The target was centromere protein K from Archelosauria.

Target sequence: MKNSVHLVLFLPFSLQHLLKDDLDSVLSAVQSKNKSLEEDLKRAFNEQQKKILQLKIYKKKLLTALGKFLEEHFPSPEKGGSKKKSQNSSLFLTSLTNILVDKSVSTPHEPYVPIDDSFWPPYLELLLRHGIAQRHPENPDRIRLEAFHE

Starting binder sequence: MDDLERIFKSFMKTLRNPNSSVEEFQEAFDKAFEEFFKYFEDSNKKDDEEYPEEVISFFAFMLKMILKL

Co-folded model of the target and the binder:
Amino acid sequence: MKNSVHLVLFLPFSLQHLLKDDLDSVLSAVQSKNKSLEEDLKRAFNEQQKKILQLKIYKKKLLTALGKFLEEHFPSPEKGGSKKKSQNSSLFLTSLTNILVDKSVSTPHEPYVPIDDSFWPPYLELLLRHGIAQRHPENPDRIRLEAFHE
Amino acid sequence: MDDLERIFKSFMKTLRNPNSSVEEFQEAFDKAFEEFFKYFEDSNKKDDEEYPEEVISFFAFMLKMILKL
């Protein structure tokens, strides 16, 4: 174990300078490689963030298109932004679905929404029957978006 | 009925490809929606009251697929 130190001490002075130059060259190469890797990692992270944002925007566009499809095929009571204070308390099917989706996405730990008079019973039954929504097991006056597990 | 199945199978083919880019994925969704809307426009949807069942089934399917994104 002692022989490694003695071997280095007996190297000629010119050989020690060459060893130092080799070590400096290796250090420079490692530093250059590390800088290149940092740039590559930053680029990959930025591309991943861009993909996540694009998917979020696209998901919203698809839900909007699906909502317009529902409005075309199911009767619409007068929507929010009503011109009059009429007693139109029934929600459009797409509005009811959006409430459940928004709750499930924004507060996944508390996905249940209380049923009130704006929940038109025929539309509520459609959502339950087709497995889009489910009732709370202990409080039938609360519903949530179905958990789509596969 | 065969047209809906064809549209669905084409969409699932892209969705199942693990190497699909974000752009290919978005294109598949745009194409599927365009074809589904066209199918329901071409169908005589004003002719029958049974239309709501097929429409709600399509809605349930598409909602499920979107939320899995």

All structures and binding effects described here were predicted by computation rather than measured.

The first candidate carried the binder swaps A60K+K64R, and its predicted binding was stronger than that of the starting design, which had no reliable placement on the target. In the binder's third helix, K60 hydrogen-bonded to the backbone of target H130 and lay against target I132 and F148, while R64 also met F148. Lysine offers both a hydrocarbon stem and a polar tip, which may have suited this patch, though neither swap was tested alone. This candidate became the template for further swaps.

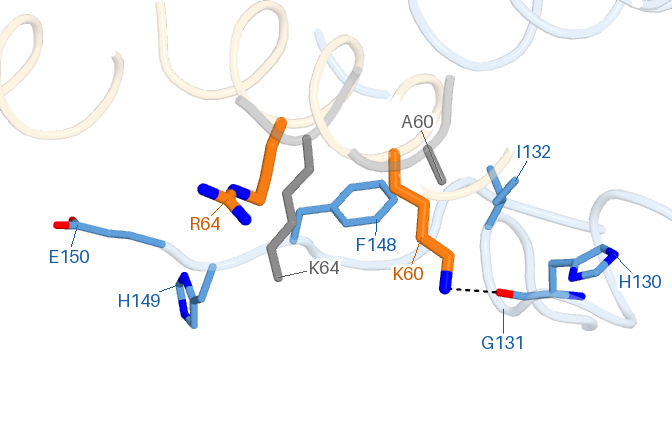
A60K+K64R near target H130, I132 and F148, with old side chains gray, new ones orange and target residues blue. These views use one predicted model apiece and draw its polar contacts as dashes; the text goes by what most predictions agree on, which may be fewer bonds.

F33L+V55A+L69Y weakened predicted binding. Binder residue 33 traded target Y58 and K61 for A65, the small A55 lost target H73, and Y69 left target Y58 and K59 for L55, giving up a backbone hydrogen bond. New contacts elsewhere on the second helix apparently did not compensate.

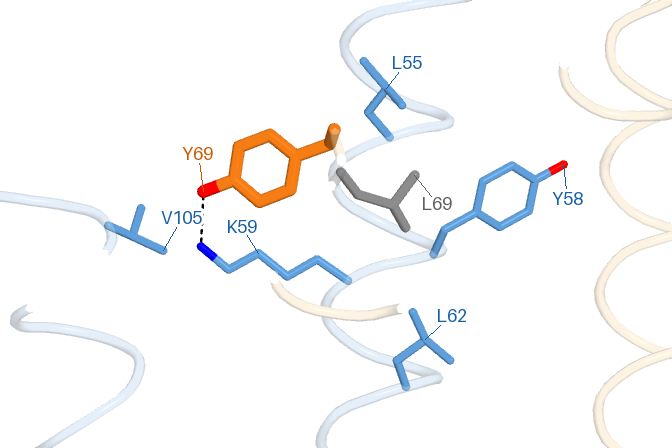
L69Y with target L55, Y58, K59 and L62.

With R16K+K60Y+K68R, predicted binding was far weaker, and no dependable complex emerged. Binder R16 and K68 had only grazed target E150, whereas K60 had bonded to the backbone of target H130. Losing that lysine was therefore the likeliest cause.

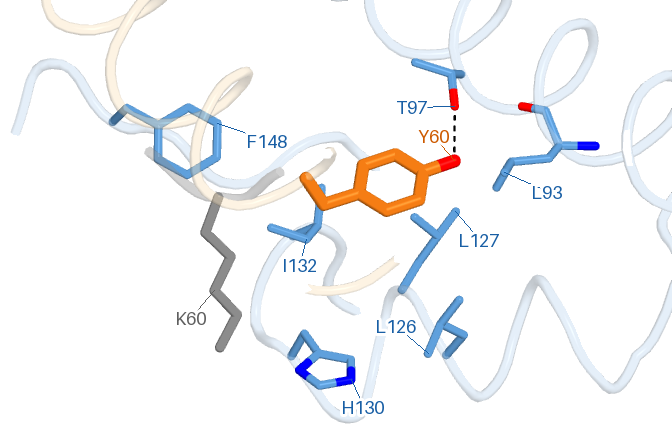
K60Y with target H130, I132 and F148.

I56R+F59V also made predicted binding much weaker, leaving the binder's position uncertain. Binder I56 had rested on target F74, L126 and H130, and F59 had sat among target L66, L70, L93, T97, L127 and I132. Adding a charge beside this largely nonpolar pocket while shrinking its occupant probably spoiled the fit.

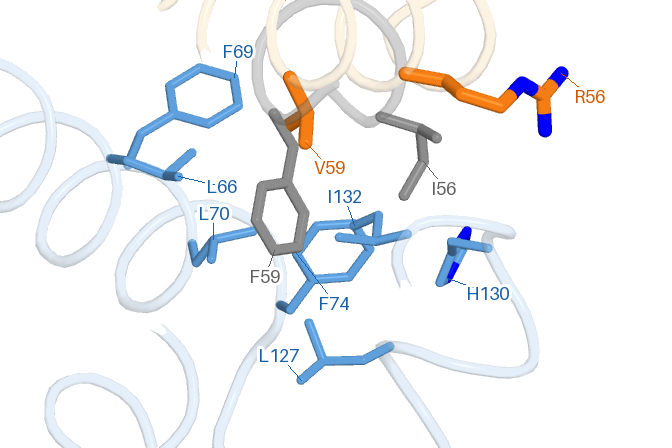
I56R+F59V with target L66, L70, F74, L127 and H130.

Predicted binding was far weaker for M65F+I66W. Binder M65 and I66 had both touched target L62, with I66 also reaching target L63 and L66. Bulky rings may have crowded these leucines, although the candidate could not be placed well enough to tell.

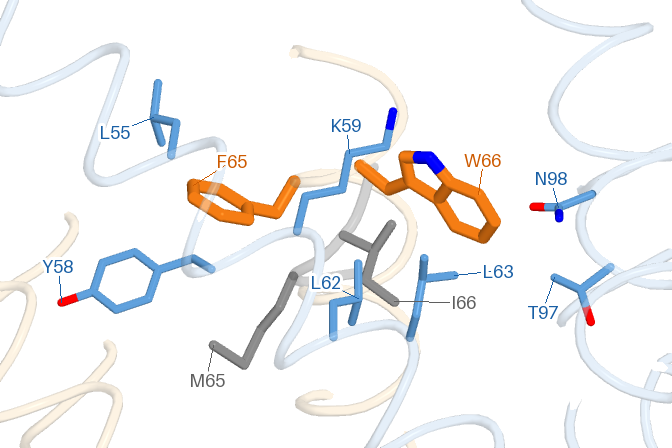
M65F+I66W with target K59, L62 and L63.

P18S+A32F+F33Y left predicted binding about the same, and the template was kept. The binder shifted, with residue 33 leaving target Y58 and K61 to lie against F69 and hydrogen-bond to H73. Binder residues 18 and 32, previously marginal, made no lasting contact. One arrangement seemed to have replaced another of similar worth.

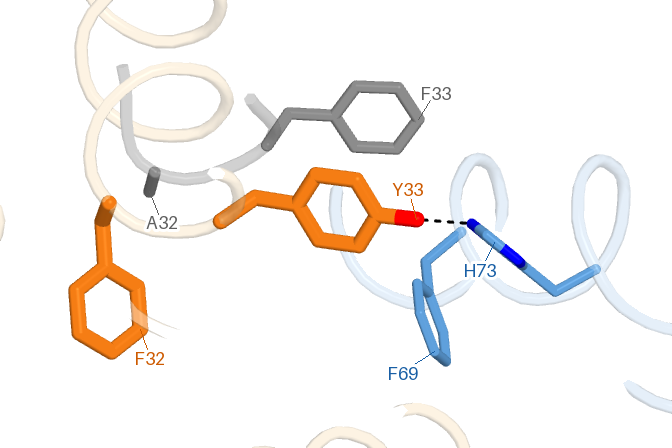
A32F+F33Y with target F69 and H73, the old binder overlaid on the new pose.

F11V+K60I gave weaker predicted binding and no trustworthy placement. Binder F11 had leaned on target Y58, which valine might not reach. Isoleucine at binder position 60 kept hydrocarbon bulk but could not supply lysine's side-chain hydrogen bond to target H130. Either loss could have mattered.

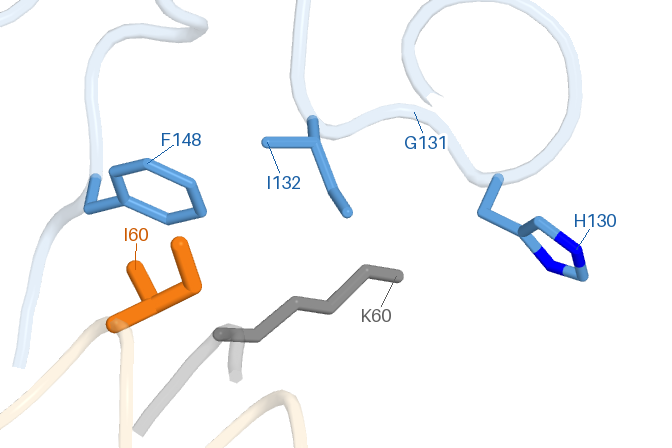
K60I with target H130, I132 and F148, the candidate overlaid on the template's pose.

For F11Y+L69F, predicted binding was weaker. Binder Y11 no longer held against target Y58, and F69, though touching target L55 and K59, lost both Y58 and the backbone hydrogen bond to K59. Binder Q26 moved against Y58, but that and other gains apparently fell short.

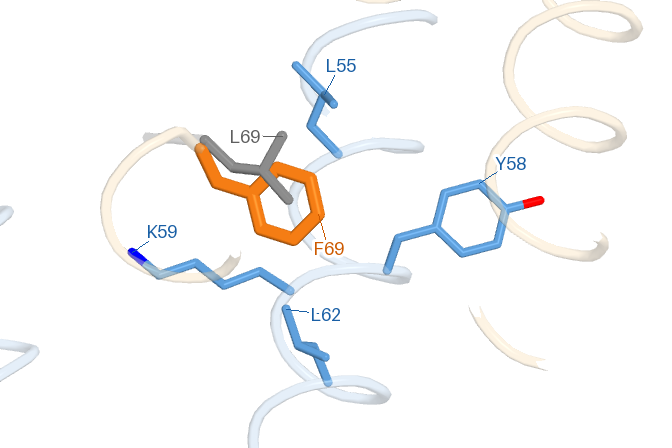
L69F with target L55, Y58 and K59.

F40D+L69F likewise weakened predicted binding. Binder F40 had covered target K68 and F69; the aspartate hydrogen-bonded to target H73 but sat near the negative charge of target E72, a plausible source of repulsion. Binder F69 again lost target Y58 and the backbone bond to K59.

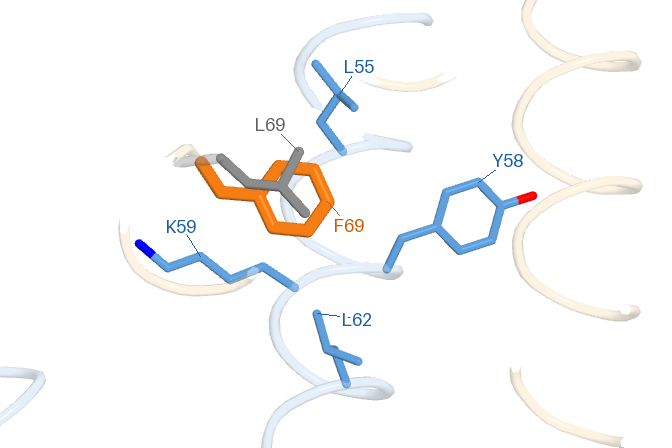
L69F with target L55, Y58, K59 and L62.

R16N+F25K strengthened predicted binding and became the template. Local contacts did not explain this: binder N16 made no lasting contact, and K25 brought a positive charge near target K51. The benefit may have been indirect, since binder F29 gained target K61 and L62, and binder F36 gained L62 too.

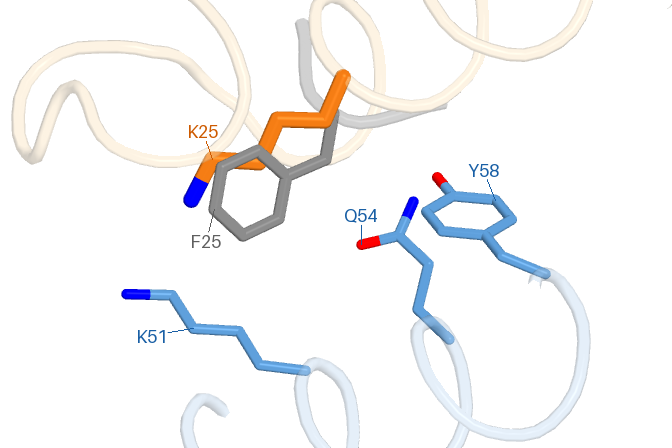
F25K with target K51, Q54 and Y58.

Against this template, Q26M+Y51V+L67T showed weaker predicted binding. Binder M26 found target I57, but V51 kept only target F74, losing L126, and T67 merely brushed target L145 and F148. The shorter, more polar threonine probably covered that nonpolar pair less well than leucine had.

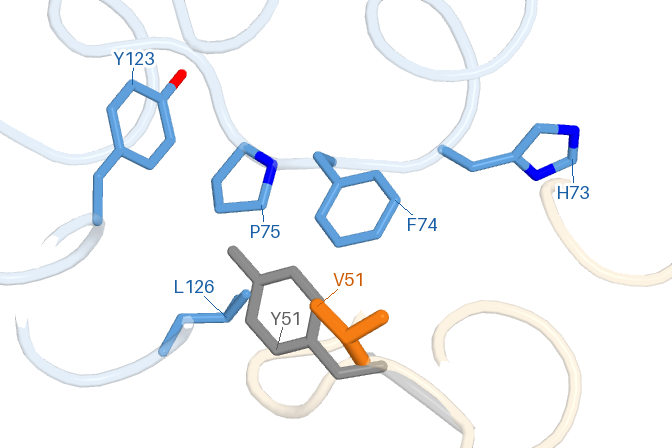
Y51V with target F74, Y123 and L126.

Predicted binding became far weaker with F59Q+L69E, and the model gave no convincing complex. Glutamine put a polar amide where binder F59 had occupied the target's leucine-rich pocket, while glutamate replaced a leucine lying on target Y58 and K59. Both sites probably preferred nonpolar packing.

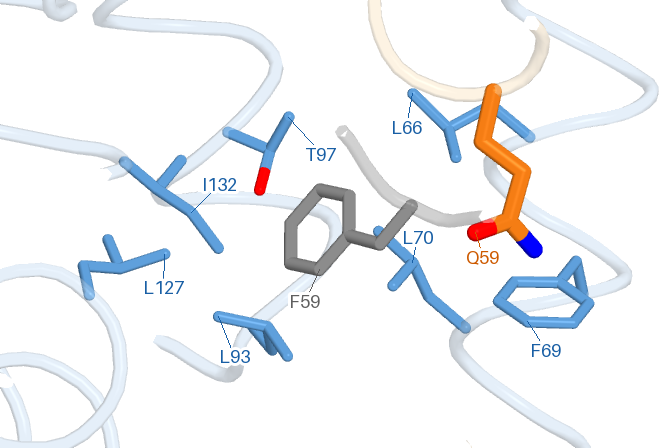
F59Q with target L66, L70, L93 and L127, the candidate overlaid on the template's pose.

V55P+K68R produced stronger predicted binding and was carried forward. Binder P55 kept valine's contacts with target F69, H73 and F74. Binder R68, unlike the unengaged lysine, hydrogen-bonded to the backbone of target F148 and H149 and lay along E150, while binder D48 gained a bond to target H73. Arginine's several hydrogen-bond donors may have helped, but proline's share was unresolved, and K68R had not rescued the earlier candidate containing K60Y.

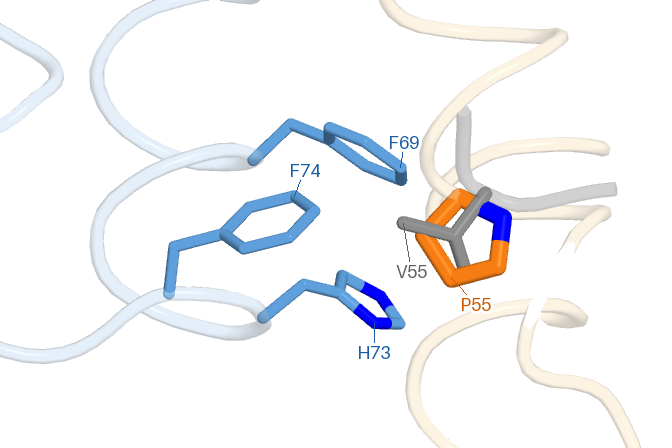
V55P with target F69, H73 and F74.

L15V+N44S left predicted binding much weaker. Both shortened side chains disengaged, with binder residue 15 losing target L55 and residue 44 its hydrogen bond to target H73. Backbone bonds to target Q54 and Y58 also vanished, suggesting a disturbance beyond the swapped positions.

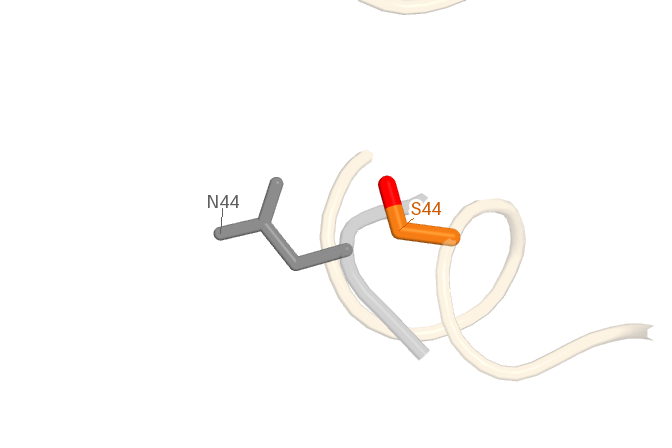
N44S with the old binder overlaid on the new pose and no target residue near enough to draw.

Predicted binding was stronger with E5Y+F37M+F59W, which became the template. Binder W59 kept most of phenylalanine's pocket contacts, losing target T97 but adding F74 and L126. Binder M37 newly met target A65, and Y5 stayed out of the interface. Fuller occupation of the pocket by the larger ring was a likely explanation, though the swaps were not separated.

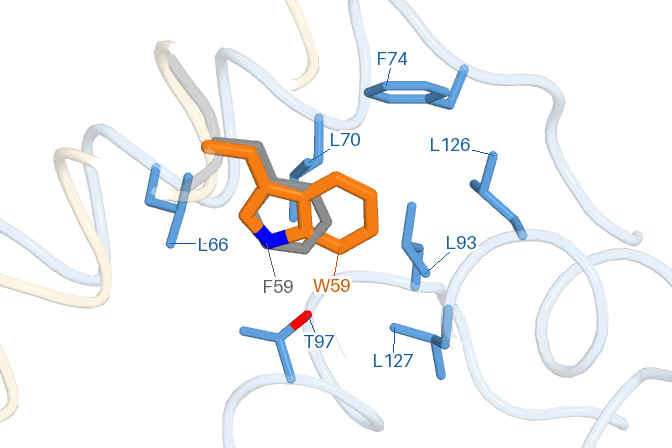
F59W with target L66, L70, F74, L126 and L127.

L15V+F58Y made little difference to predicted binding and was not adopted. Binder V15 only skimmed target L55, while Y58 lay on target F69 as phenylalanine had. This tolerance suggested that N44S, alone or together with L15V, had caused the earlier large loss.

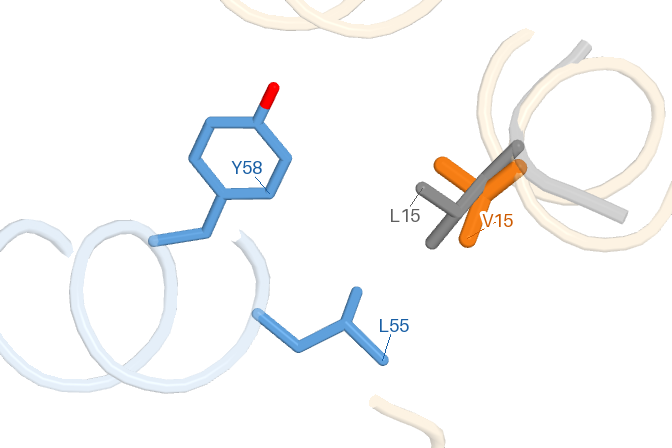
L15V with target L55 and Y58.

After F58I+R64K, predicted binding was essentially unchanged, and the template stood. Binder I58 still touched target F69, so a ring seemed unnecessary there. Binder K64 kept target F148 and exchanged arginine's bond to the H149 backbone for contact with target E150.

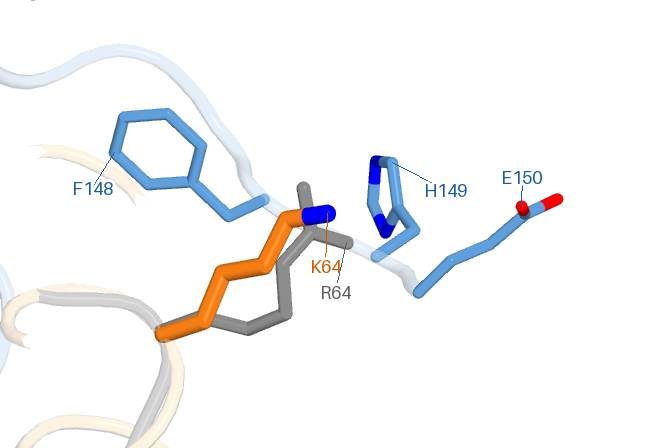
R64K with target F148, H149 and E150.

Q26L+F58Y+L67V gave far weaker predicted binding, with no reliable placement. F58Y had been tolerated before, and binder Q26 had made a backbone hydrogen bond with target Y58. Valine at binder position 67 may have been too short for target L145 and F148, as threonine had seemed to be. Both those candidates also changed position 26, however, so the cause remained open.

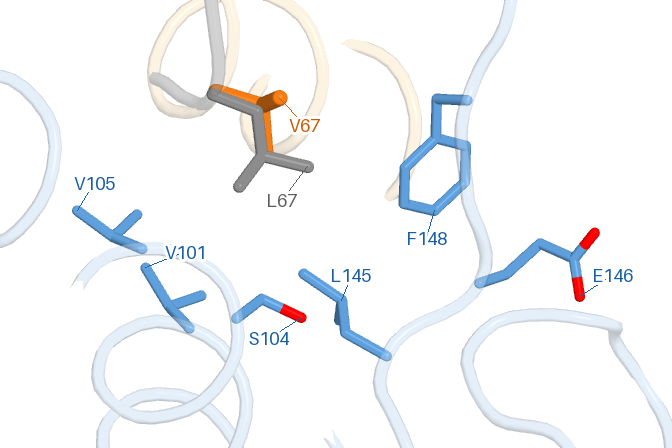
L67V with target V101, L145 and F148.

With L15V+S43W, predicted binding was much weaker. Binder W43 settled on target F69, which serine had only grazed, but V15 loosened from target L55. Backbone bonds with target Q54 and Y58 disappeared, as did binder M37's contact with target A65. Since L15V had once been tolerated, the bulky tryptophan may have displaced the second helix.

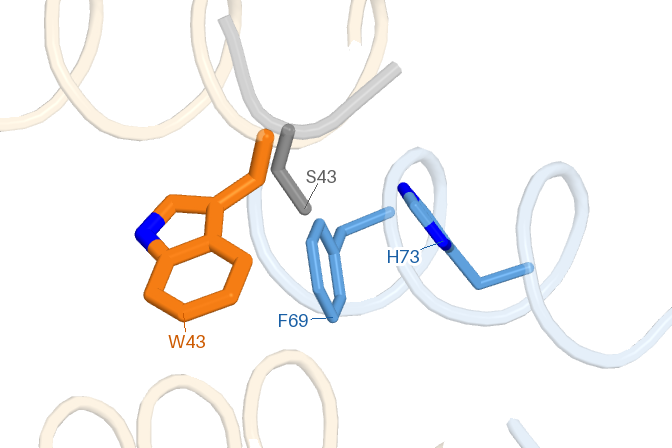
S43W with target F69 and H73.

The best design combined E5Y+R16N+F25K+F37M+V55P+F59W+A60K+K64R+K68R, and its predicted binding was far stronger than that of the start.

Final binder sequence: MDDLYRIFKSFMKTLNNPNSSVEEKQEAFDKAFEEFMKYFEDSNKKDDEEYPEEPISFWKFMLRMILRL

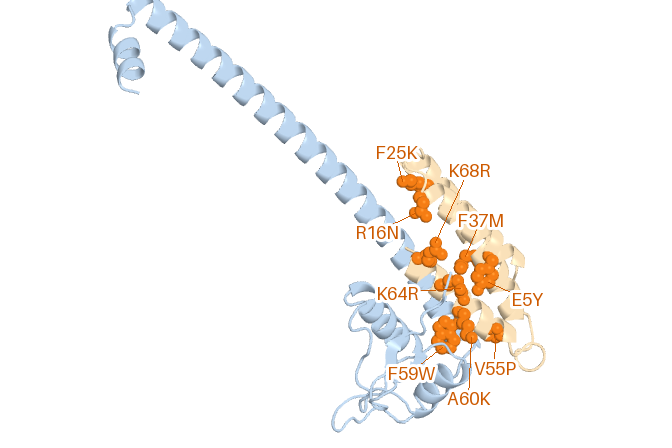
The final complex, with the target pale blue, the binder pale orange and side chains that differ from the start as orange spheres.

The predictions favored a binder whose third helix filled the target's nonpolar surface. Binder position 59 called for a large aromatic, tryptophan in the best design, among target L66, L70, F74, L93, L126, L127 and I132. Around it, binder I56, M62, M65 and I66 supplied nonaromatic packing, L63 and L67 covered target L145 and F148, and L69 lay on target Y58 and K59. Long basic side chains at binder positions 60, 64 and 68 suited the target backbone at H130, H149 and E150, with lysine favored at 60 and either lysine or arginine accepted at 64. Binder position 58 tolerated phenylalanine, tyrosine or isoleucine.

The favored design also laid binder F29, F33, F36, M37 and F40 along the target helix from Y58 to E72, set F11 against target Y58, and hydrogen-bonded N44 and D48 to target H73. Although swaps were always tested in groups, the predictions argued against small or polar residues at binder positions 59 and 67, charge at 56, an acid at 40, a shorter side chain at 44, replacement of F11, K60 or L69, and bulky rings at 43, 65 and 66.